# Mutations in a minibinder against a ribonuclease P protein

The target was the ribonuclease P protein component from Micrococcaceae.

Target sequence: MLPQHQRIRTAAQFSDTQRSGSRFGNRNVVVSANIRTDAAEAPRAGFIVSKAVGNAVTRNRVKRRLRAIVTEVFDRDLGVDLSDGSIDLVVRALPASAHLDFDDLRESTTHAVHGALRKFMRRGQ

Starting binder sequence: GKLTLEEALSEFLKNNPEDAKEVANAKSRADQFGEFSIKVFVVGDDLLIIAVLKDNKFYFYDLEFDASKLSAEDIWEAVKEEVEKELGQ

In silico complex, binder last:
Amino acid sequence: MLPQHQRIRTAAQFSDTQRSGSRFGNRNVVVSANIRTDAAEAPRAGFIVSKAVGNAVTRNRVKRRLRAIVTEVFDRDLGVDLSDGSIDLVVRALPASAHLDFDDLRESTTHAVHGALRKFMRRGQ
Amino acid sequence: GKLTLEEALSEFLKNNPEDAKEVANAKSRADQFGEFSIKVFVVGDDLLIIAVLKDNKFYFYDLEFDASKLSAEDIWEAVKEEVEKELGQ
Repeated sequence: MLPQHQRIRTAAQFSDTQRSGSRFGNRNVVVSANIRTDAAEAPRAGFIVSKAVGNAVTRNRVKRRLRAIVTEVFDRDLGVDLSDGSIDLVVRALPASAHLDFDDLRESTTHAVHGALRKFMRRGQ
Repeated sequence: GKLTLEEALSEFLKNNPEDAKEVANAKSRADQFGEFSIKVFVVGDDLLIIAVLKDNKFYFYDLEFDASKLSAEDIWEAVKEEVEKELGQ
């Protein structure tokens, strides 16, 4: 039986990123990053937001804003030179993230994404 | 007495009506996993909401990733991995 359950690999990659990825954070977010060299696929992200951030309305707003920021980073500003790799990010929101305007959240999240990716690249050396 | 997950979750949802709305019609599964009592709500194709009780402490998370093609077992494995990573000692 040869099921193409890319979702199974996605679940394992989500867990692997959390367990073994390079982790970088600031006051607002913590980012875990893993770069896989086994295939050239589009970058992927997952998000974790606990009740410490706020109620469902607040958590949904934070996730929506973080998704927009990460999409922008994937499109234009990875901050590293990556020619052959598939990026998996997991972004964990911290309570302070709910209180920033969008531009400050973008700066803070982008900083954490870059930090996690650079940290991963240094470990590979 | 020892708090149960359903008691903690019920109290949380009573005090958080927006969260109660979000999970009201979601499919859910509950199980014990080691020292964790876990209930997972599946909300659409890309949101898991996870309630956990460990050592009388209640935790509640949104886990968002593309889960559209994962089986129920794969979702459960991803949830257990997250719970162990964040809440395991």

All structures and binding outcomes described here were predicted by computation, and none was measured.

## Trial 1. F60K

Binder Phe60, in strand 4, formed a backbone hydrogen bond with target Lys51 and lay against both Lys51 and Arg59. F60K was predicted to be severely damaging, and the starting design was retained. No reliable binding pose emerged. Lysine probably brought repulsion to a site where an aromatic ring had covered the aliphatic stems of two basic side chains.

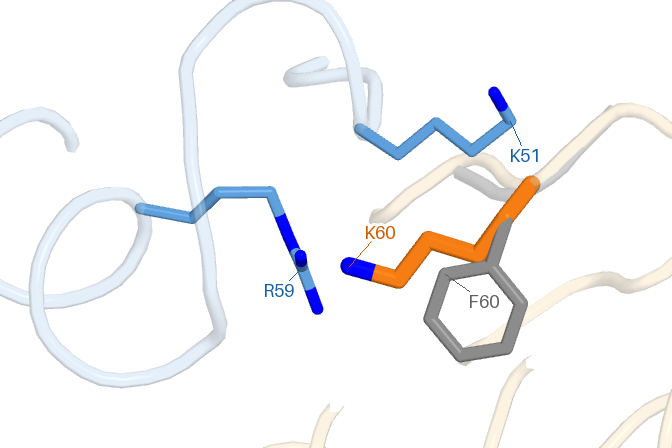
F60K laid onto the earlier design's pose, with the old side chain in gray, the new one in orange, and target Lys51 and Arg59 in blue. In every panel, a dashed line is a polar contact in that particular model; the text counts only contacts that most of the models share.

## Trial 2. E64Y

E64Y replaced a strand 4 glutamate that paired with the backbone of target Phe47, touched Lys63 and formed a salt bridge with Arg67. The variant ranked lower than the starting design. Tyrosine kept the backbone bond and reached target Val49, but the Arg67 bridge disappeared, as did one between binder Asp62 and target Lys63. Binder Asp46 took over pairing with Arg67, apparently without making up for these losses.

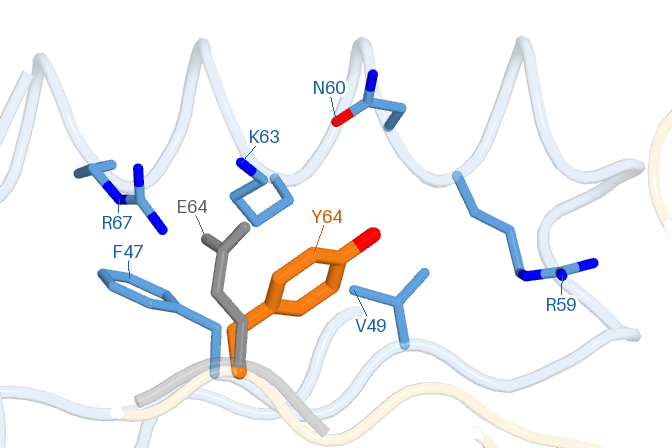
E64Y with target Phe47, Val49, Lys63 and Arg67.

## Trial 3. D62L

Binder Asp62, also in strand 4, hydrogen-bonded to the backbone of target Val49 and formed salt bridges with Arg59 and Lys63. D62L greatly underperformed the starting design in silico. The complex could not be modelled with confidence, plausibly because leucine left two neighboring positive charges without their shared partner.

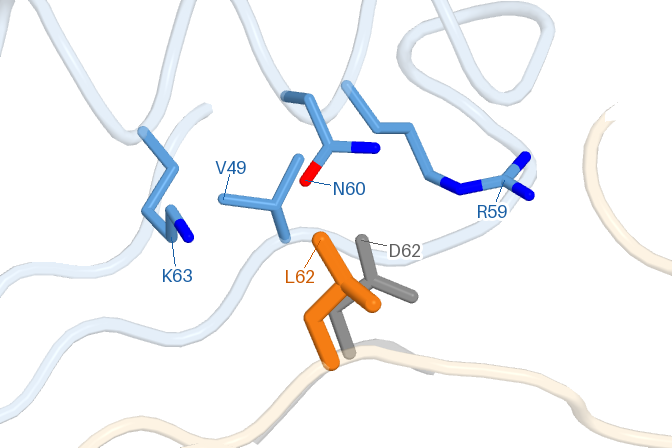
D62L with target Val49, Arg59, Asn60 and Lys63.

## Trial 4. F60Y, F65M and K85Q

This trial combined F60Y, F65M and K85Q. Binder Phe60 had contacted target Lys51 and Arg59, loop residue Phe65 had rested on target Phe14, and Lys85 in helix 3 had sat near the like charge of target Arg23. Together, the mutations were predicted to boost binding greatly, and the variant became the best design so far.

Tyr60 kept the backbone bond and packing with target Lys51, Met65 touched target Thr10 and Phe14, and Gln85 hydrogen-bonded to the backbone of target Gln18. Relief of charge repulsion and a more adaptable side chain in the loop may both have helped, but no single mutation could be credited.

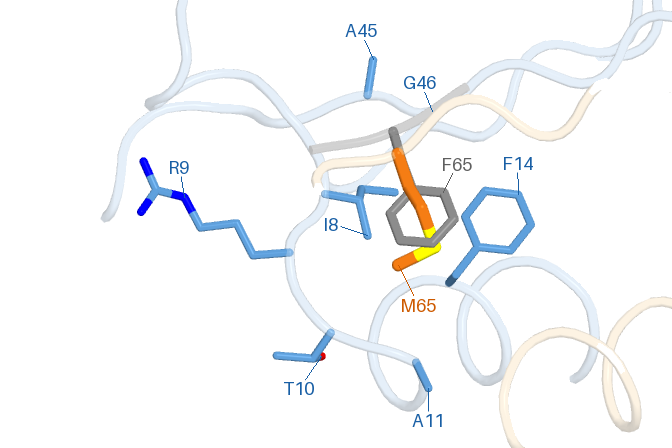
F65M with target Ile8, Arg9, Thr10, Ala11 and Phe14.

## Trial 5. D62G and Q85W

D62G removed the carboxylate that bridged target Arg59 and Lys63, while Q85W replaced the glutamine bonded to target Gln18. The pair ranked far lower than the best design so far and gave no dependable pose. Loss of binder Asp62 could have sufficed, as in trial 3, although glycine's flexibility or tryptophan's bulk may have added to the cost.

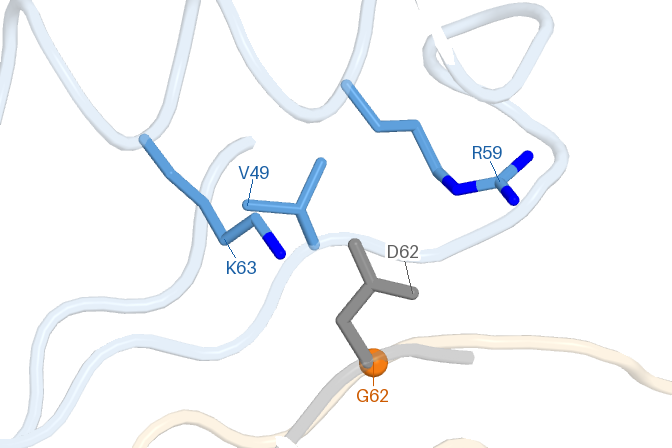
D62G with target Val49, Arg59 and Lys63.

## Trial 6. A78I

Binder Ala78, in helix 3, touched only target Ala11. A78I was predicted to be advantageous and was carried forward. Isoleucine reached target Phe14 as well as Ala11, while binder Met65 shifted from target Thr10 to Ile8. The larger nonpolar side chain probably filled space against the target helix that alanine had left open.

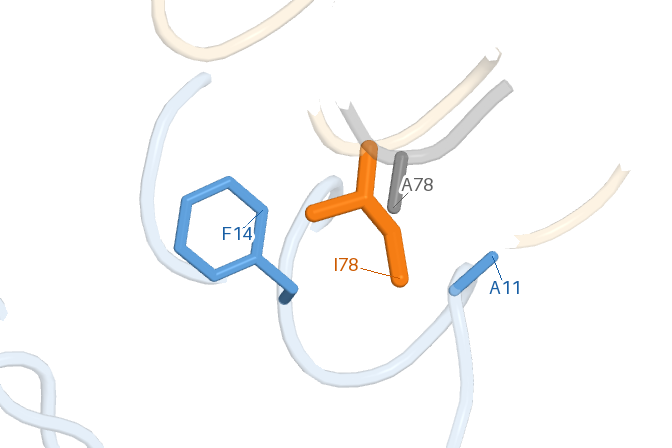
A78I with target Ala11 and Phe14.

## Trial 7. Y60F and E81D

Y60F removed the hydroxyl from the ring lying against target Lys51 and Arg59. E81D shortened a helix 3 glutamate that touched target Phe14 and formed a salt bridge with Arg19. By the score, this variant was far inferior to the best design so far. Binder Phe60 retained the tyrosine's contacts, whereas Asp81 hardly reached target Arg19. Reduced reach at position 81 was a plausible cause, but a role for the missing hydroxyl could not be excluded.

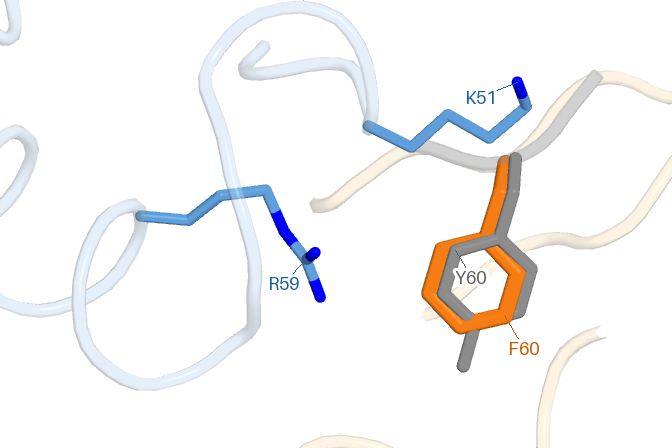
Y60F with target Lys51 and Arg59.

## Trial 8. D62I

D62I put a branched hydrophobic residue in place of the aspartate paired with target Arg59 and Lys63. The mutation was predicted to diminish binding sharply. Isoleucine preserved the backbone bond to target Val49 and lay against Val49 and Arg59, but both salt bridges were gone. Binder Glu18 and Asp19 also lost their respective contacts with target Val57 and Ala56. Strand pairing and packing apparently could not substitute for charge here.

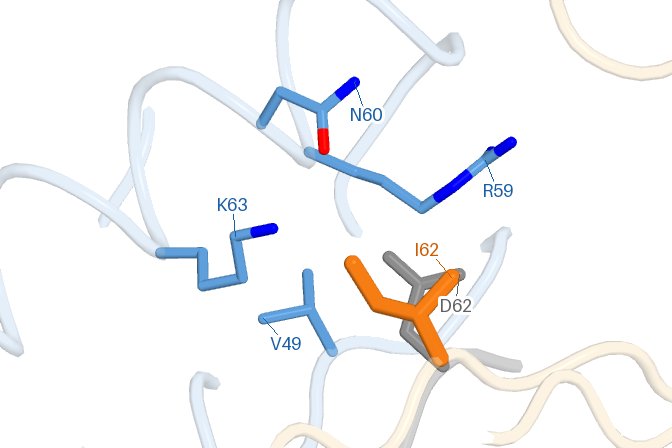
D62I with target Val49, Arg59, Asn60 and Lys63.

## Trial 9. E64I

Binder Glu64 lay against target Phe47, Lys63 and Arg67, forming a salt bridge with the last. E64I underperformed the best design so far in silico. Isoleucine maintained the backbone bond and the packing with Phe47 and Lys63 but did not engage Arg67, again suggesting that the charge pair mattered. The contacts of binder Glu18 and Asp19 with target Val57 and Ala56 were also lost.

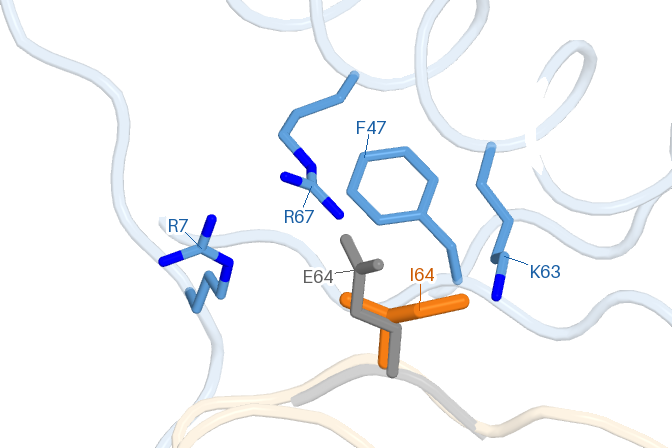
E64I with target Arg7, Phe47, Lys63 and Arg67.

## Trial 10. L63V

L63V shortened a strand 4 leucine that touched target Phe14 and Ile48. The variant ranked lower than the best design so far. Valine reached only Phe14, and nearby contacts rearranged, with binder Met65 gaining contact with that ring and binder Glu82 losing it. Leucine's extra length probably fitted this hydrophobic patch better.

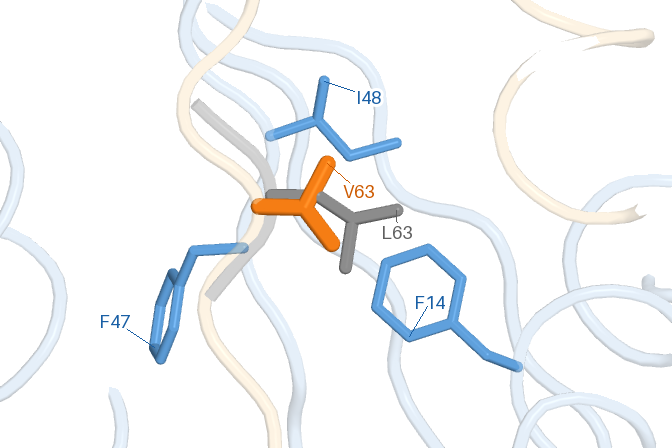
L63V with target Phe14, Phe47 and Ile48.

## Trial 11. D19M and D62V

D19M and D62V replaced two aspartates that each formed a salt bridge with target Arg59. Binder Asp19, in helix 2, had also bonded to the backbone of target Ala56, and binder Asp62 had paired with target Lys63. The combination was predicted to be highly damaging, and the binder could not be placed reliably. Removing two acids from this basic patch was the likely cause, though their contributions were not separated.

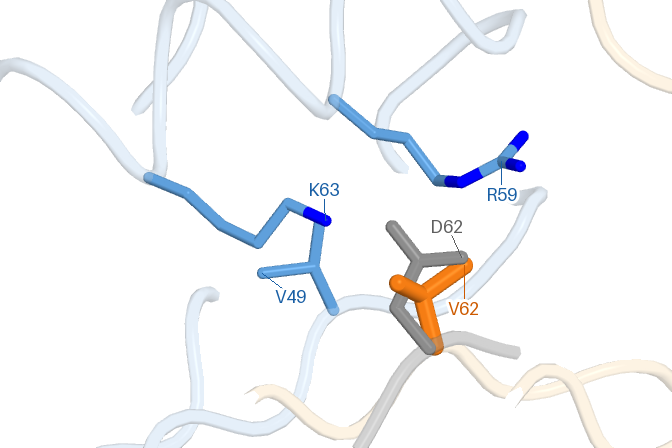
D62V laid onto the earlier design's pose, with target Val49, Arg59 and Lys63.

## Trial 12. L47Y

Binder Leu47, in strand 3, only grazed target Lys63. L47Y was inferior by the score to the best design so far. Tyrosine made marginal contacts with target Met1, Asn60 and Lys63, while packing was lost between binder Asp46 and target Arg7 and between binder Glu64 and target Lys63. Both acids now touched target Met1. The ring may have displaced its neighbors without gaining a firm contact itself.

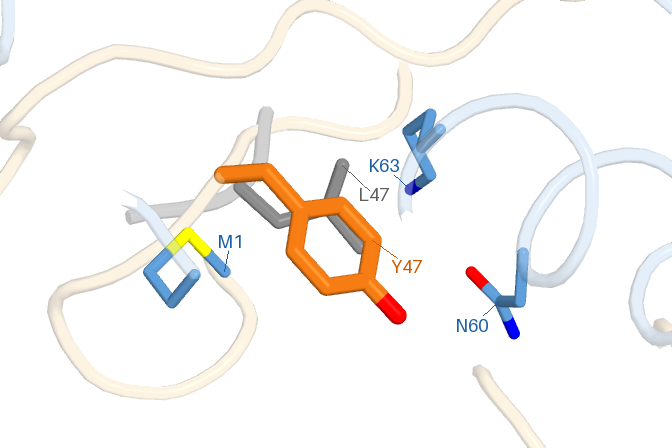
L47Y with target Met1, Asn60 and Lys63.

## Trial 13. D19N and D62Y

D19N neutralized the aspartate contacting target Ala56 and Arg59, and D62Y replaced the one bridging Arg59 and Lys63. This variant ranked far below the best design so far and yielded no trustworthy pose. Hydrogen-bonding groups apparently could not stand in for the two charges, and tyrosine may also have crowded the site. The effect of D19N alone remained unknown.

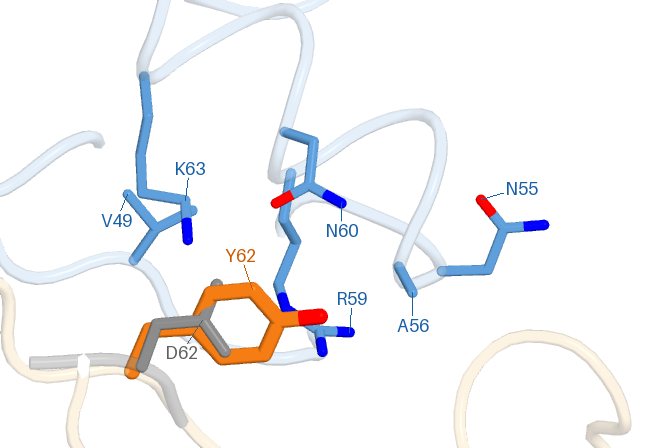
D62Y laid onto the earlier design's pose, with target Val49, Ala56, Arg59 and Lys63.

## Trial 14. L70V

L70V trimmed a binder loop residue that rested on target Thr10. It was predicted to diminish binding. Valine merely brushed target Ala11, binder Met65 moved from target Ile8 and Arg9 to Thr10 and Phe14, and binder Glu81 lost its salt bridge with target Arg19. Leucine may have helped to position the loop in addition to making its own contact.

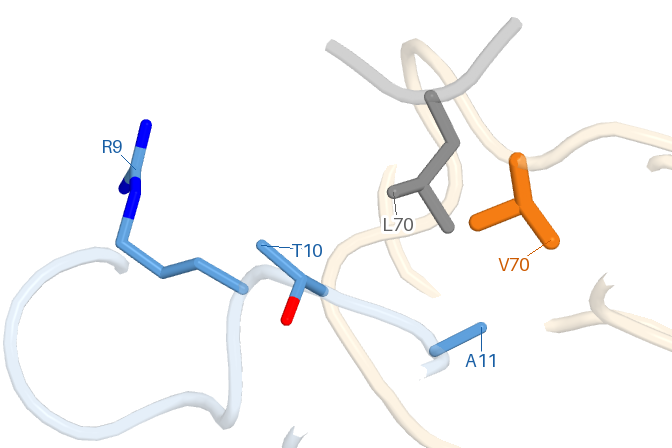
L70V with target Arg9, Thr10 and Ala11.

## Trial 15. E81Y and E82L

E81Y and E82L replaced adjacent glutamates in helix 3, both touching target Phe14. Binder Glu81 had paired with target Arg19, while Glu82 had contacted target Ile48, hydrogen-bonded to Gln18 and paired with Arg92. The variant outperformed the best design so far in silico, and both mutations were kept.

Tyr81 lay across target Ser15, Gln18 and Arg19, and Leu82 sat against target Phe14 and Ile48. Broad aromatic packing and a nonpolar partner for the hydrophobic patch seemingly outweighed two lost salt bridges, although neither mutation was tested alone.

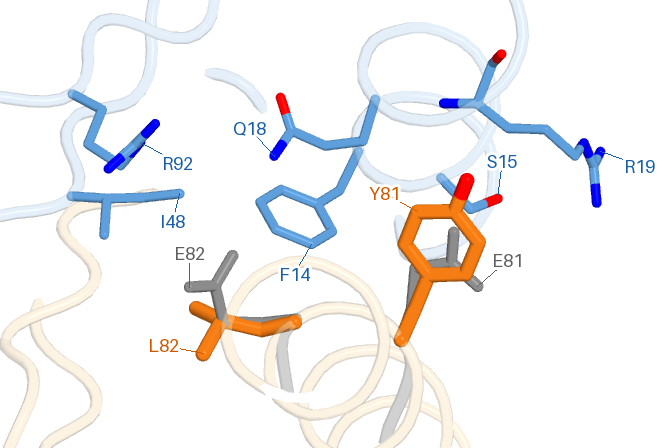
E81Y and E82L with target Phe14, Ser15, Gln18, Arg19, Ile48 and Arg92.

## Trial 16. F12V and D46L

F12V shrank a helix 1 residue lying against target Lys51, and D46L replaced a strand 3 aspartate that formed a salt bridge with target Arg7. A large drop in binding was predicted relative to the best design so far, and no convincing complex was obtained. The lost charge pair, the lost aromatic packing or both could have been responsible.

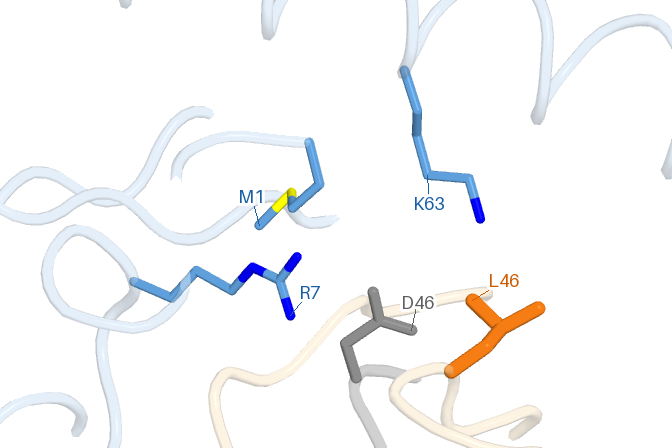
D46L laid onto the earlier design's pose, with target Met1, Arg7 and Lys63.

## Trial 17. N16Q

N16Q added one methylene to a binder loop residue that scarcely touched target Asn55. The variant ranked far lower than the best design so far. Glutamine made no consistent target contact, and binder Glu18 and Asp19 lost their hold on target Val57 and Ala56. Asparagine may have supported the turn into helix 2, but its direct contacts did not explain so large an effect.

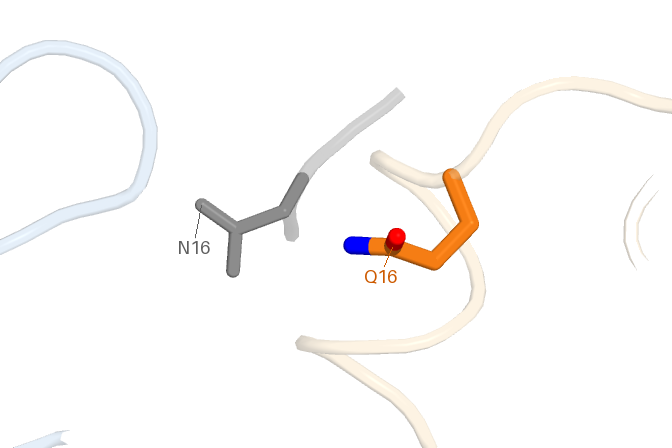
N16Q, with the old binder laid onto the new pose and no target residue close enough to be drawn.

## Trial 18. F12L, F58V and E64D

F12L and F58V replaced two rings, in helix 1 and strand 4, that touched target Lys51, while E64D shortened the acid paired with target Arg67. The set was predicted to be tolerated, ranking about level with the best design so far, and was not carried forward.

Leu12 still touched target Lys51, whereas Val58 had no stable target contact. Asp64 kept its backbone bond and bridged both target Arg7 and Arg67, and binder Asn16 and Asp19 gained polar contacts with target Lys51. These gains may have offset the lost packing.

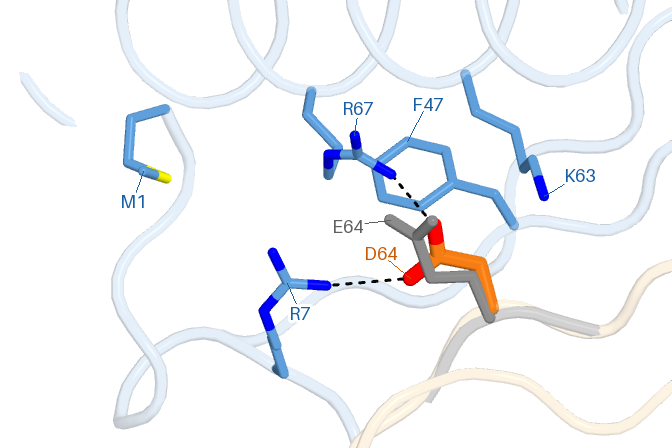
E64D with target Arg7, Phe47, Lys63 and Arg67.

## Trial 19. E64S

E64S placed a small polar residue where binder Glu64 had contacted target Phe47, Lys63 and Arg67. By the score, the variant was inferior to the best design so far. Serine kept the backbone bond to Phe47 and hydrogen-bonded to Arg67, but no longer reached Lys63. A neutral hydrogen bond was probably an incomplete replacement for the salt bridge.

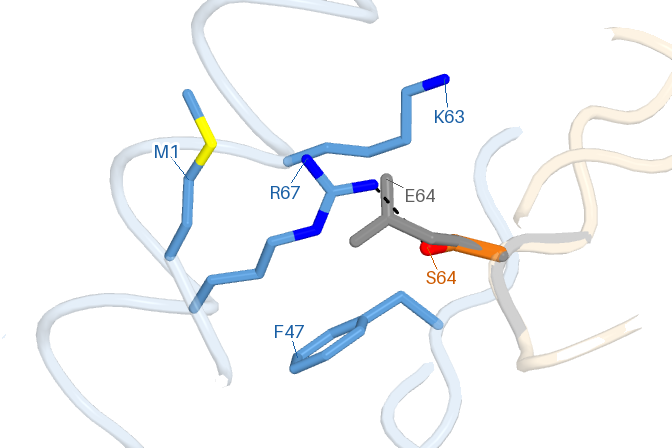
E64S with target Met1, Phe47, Lys63 and Arg67.

## The best design and what the predictions favored

The best design overall carried F60Y, F65M, A78I, E81Y, E82L and K85Q. It ranked far higher than the starting design, and its interface was predicted with confidence.

Final binder sequence: GKLTLEEALSEFLKNNPEDAKEVANAKSRADQFGEFSIKVFVVGDDLLIIAVLKDNKFYYYDLEMDASKLSAEDIWEIVKYLVEQELGQ

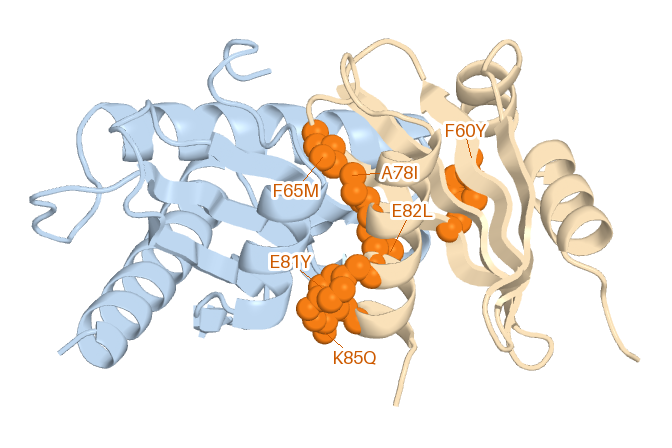
The final complex, with the target in pale blue, the binder in pale orange and side chains that differ from the start as orange spheres.

The predictions favored a binder strand whose positions 60, 62 and 64 paired with the backbone of target Lys51, Val49 and Phe47, with side chains suited to the surrounding positive charge. Position 60 called for an aromatic residue, tyrosine in the best design, and position 62 for aspartate, since every variant lacking it ranked far lower. Position 64 preferred an acid facing target Arg67. Binder Asp19 and Asp46 supplied further salt bridges, though neither was mutated alone.

Around target Ala11, Phe14 and Ile48, the predictions favored nonpolar side chains long enough to reach the surface, namely binder Leu63, Leu70 and Ile78. Binder Tyr81 and Leu82 were favored as a pair, and Met65 and a neutral Gln85 together with Tyr60.

The predictions argued against placing a positive charge beside target Lys51 and Arg59, neutralizing binder positions 62 or 64, shortening the leucines at 63 and 70, or enlarging binder Asn16 and Leu47, which were sensitive despite hardly touching the target.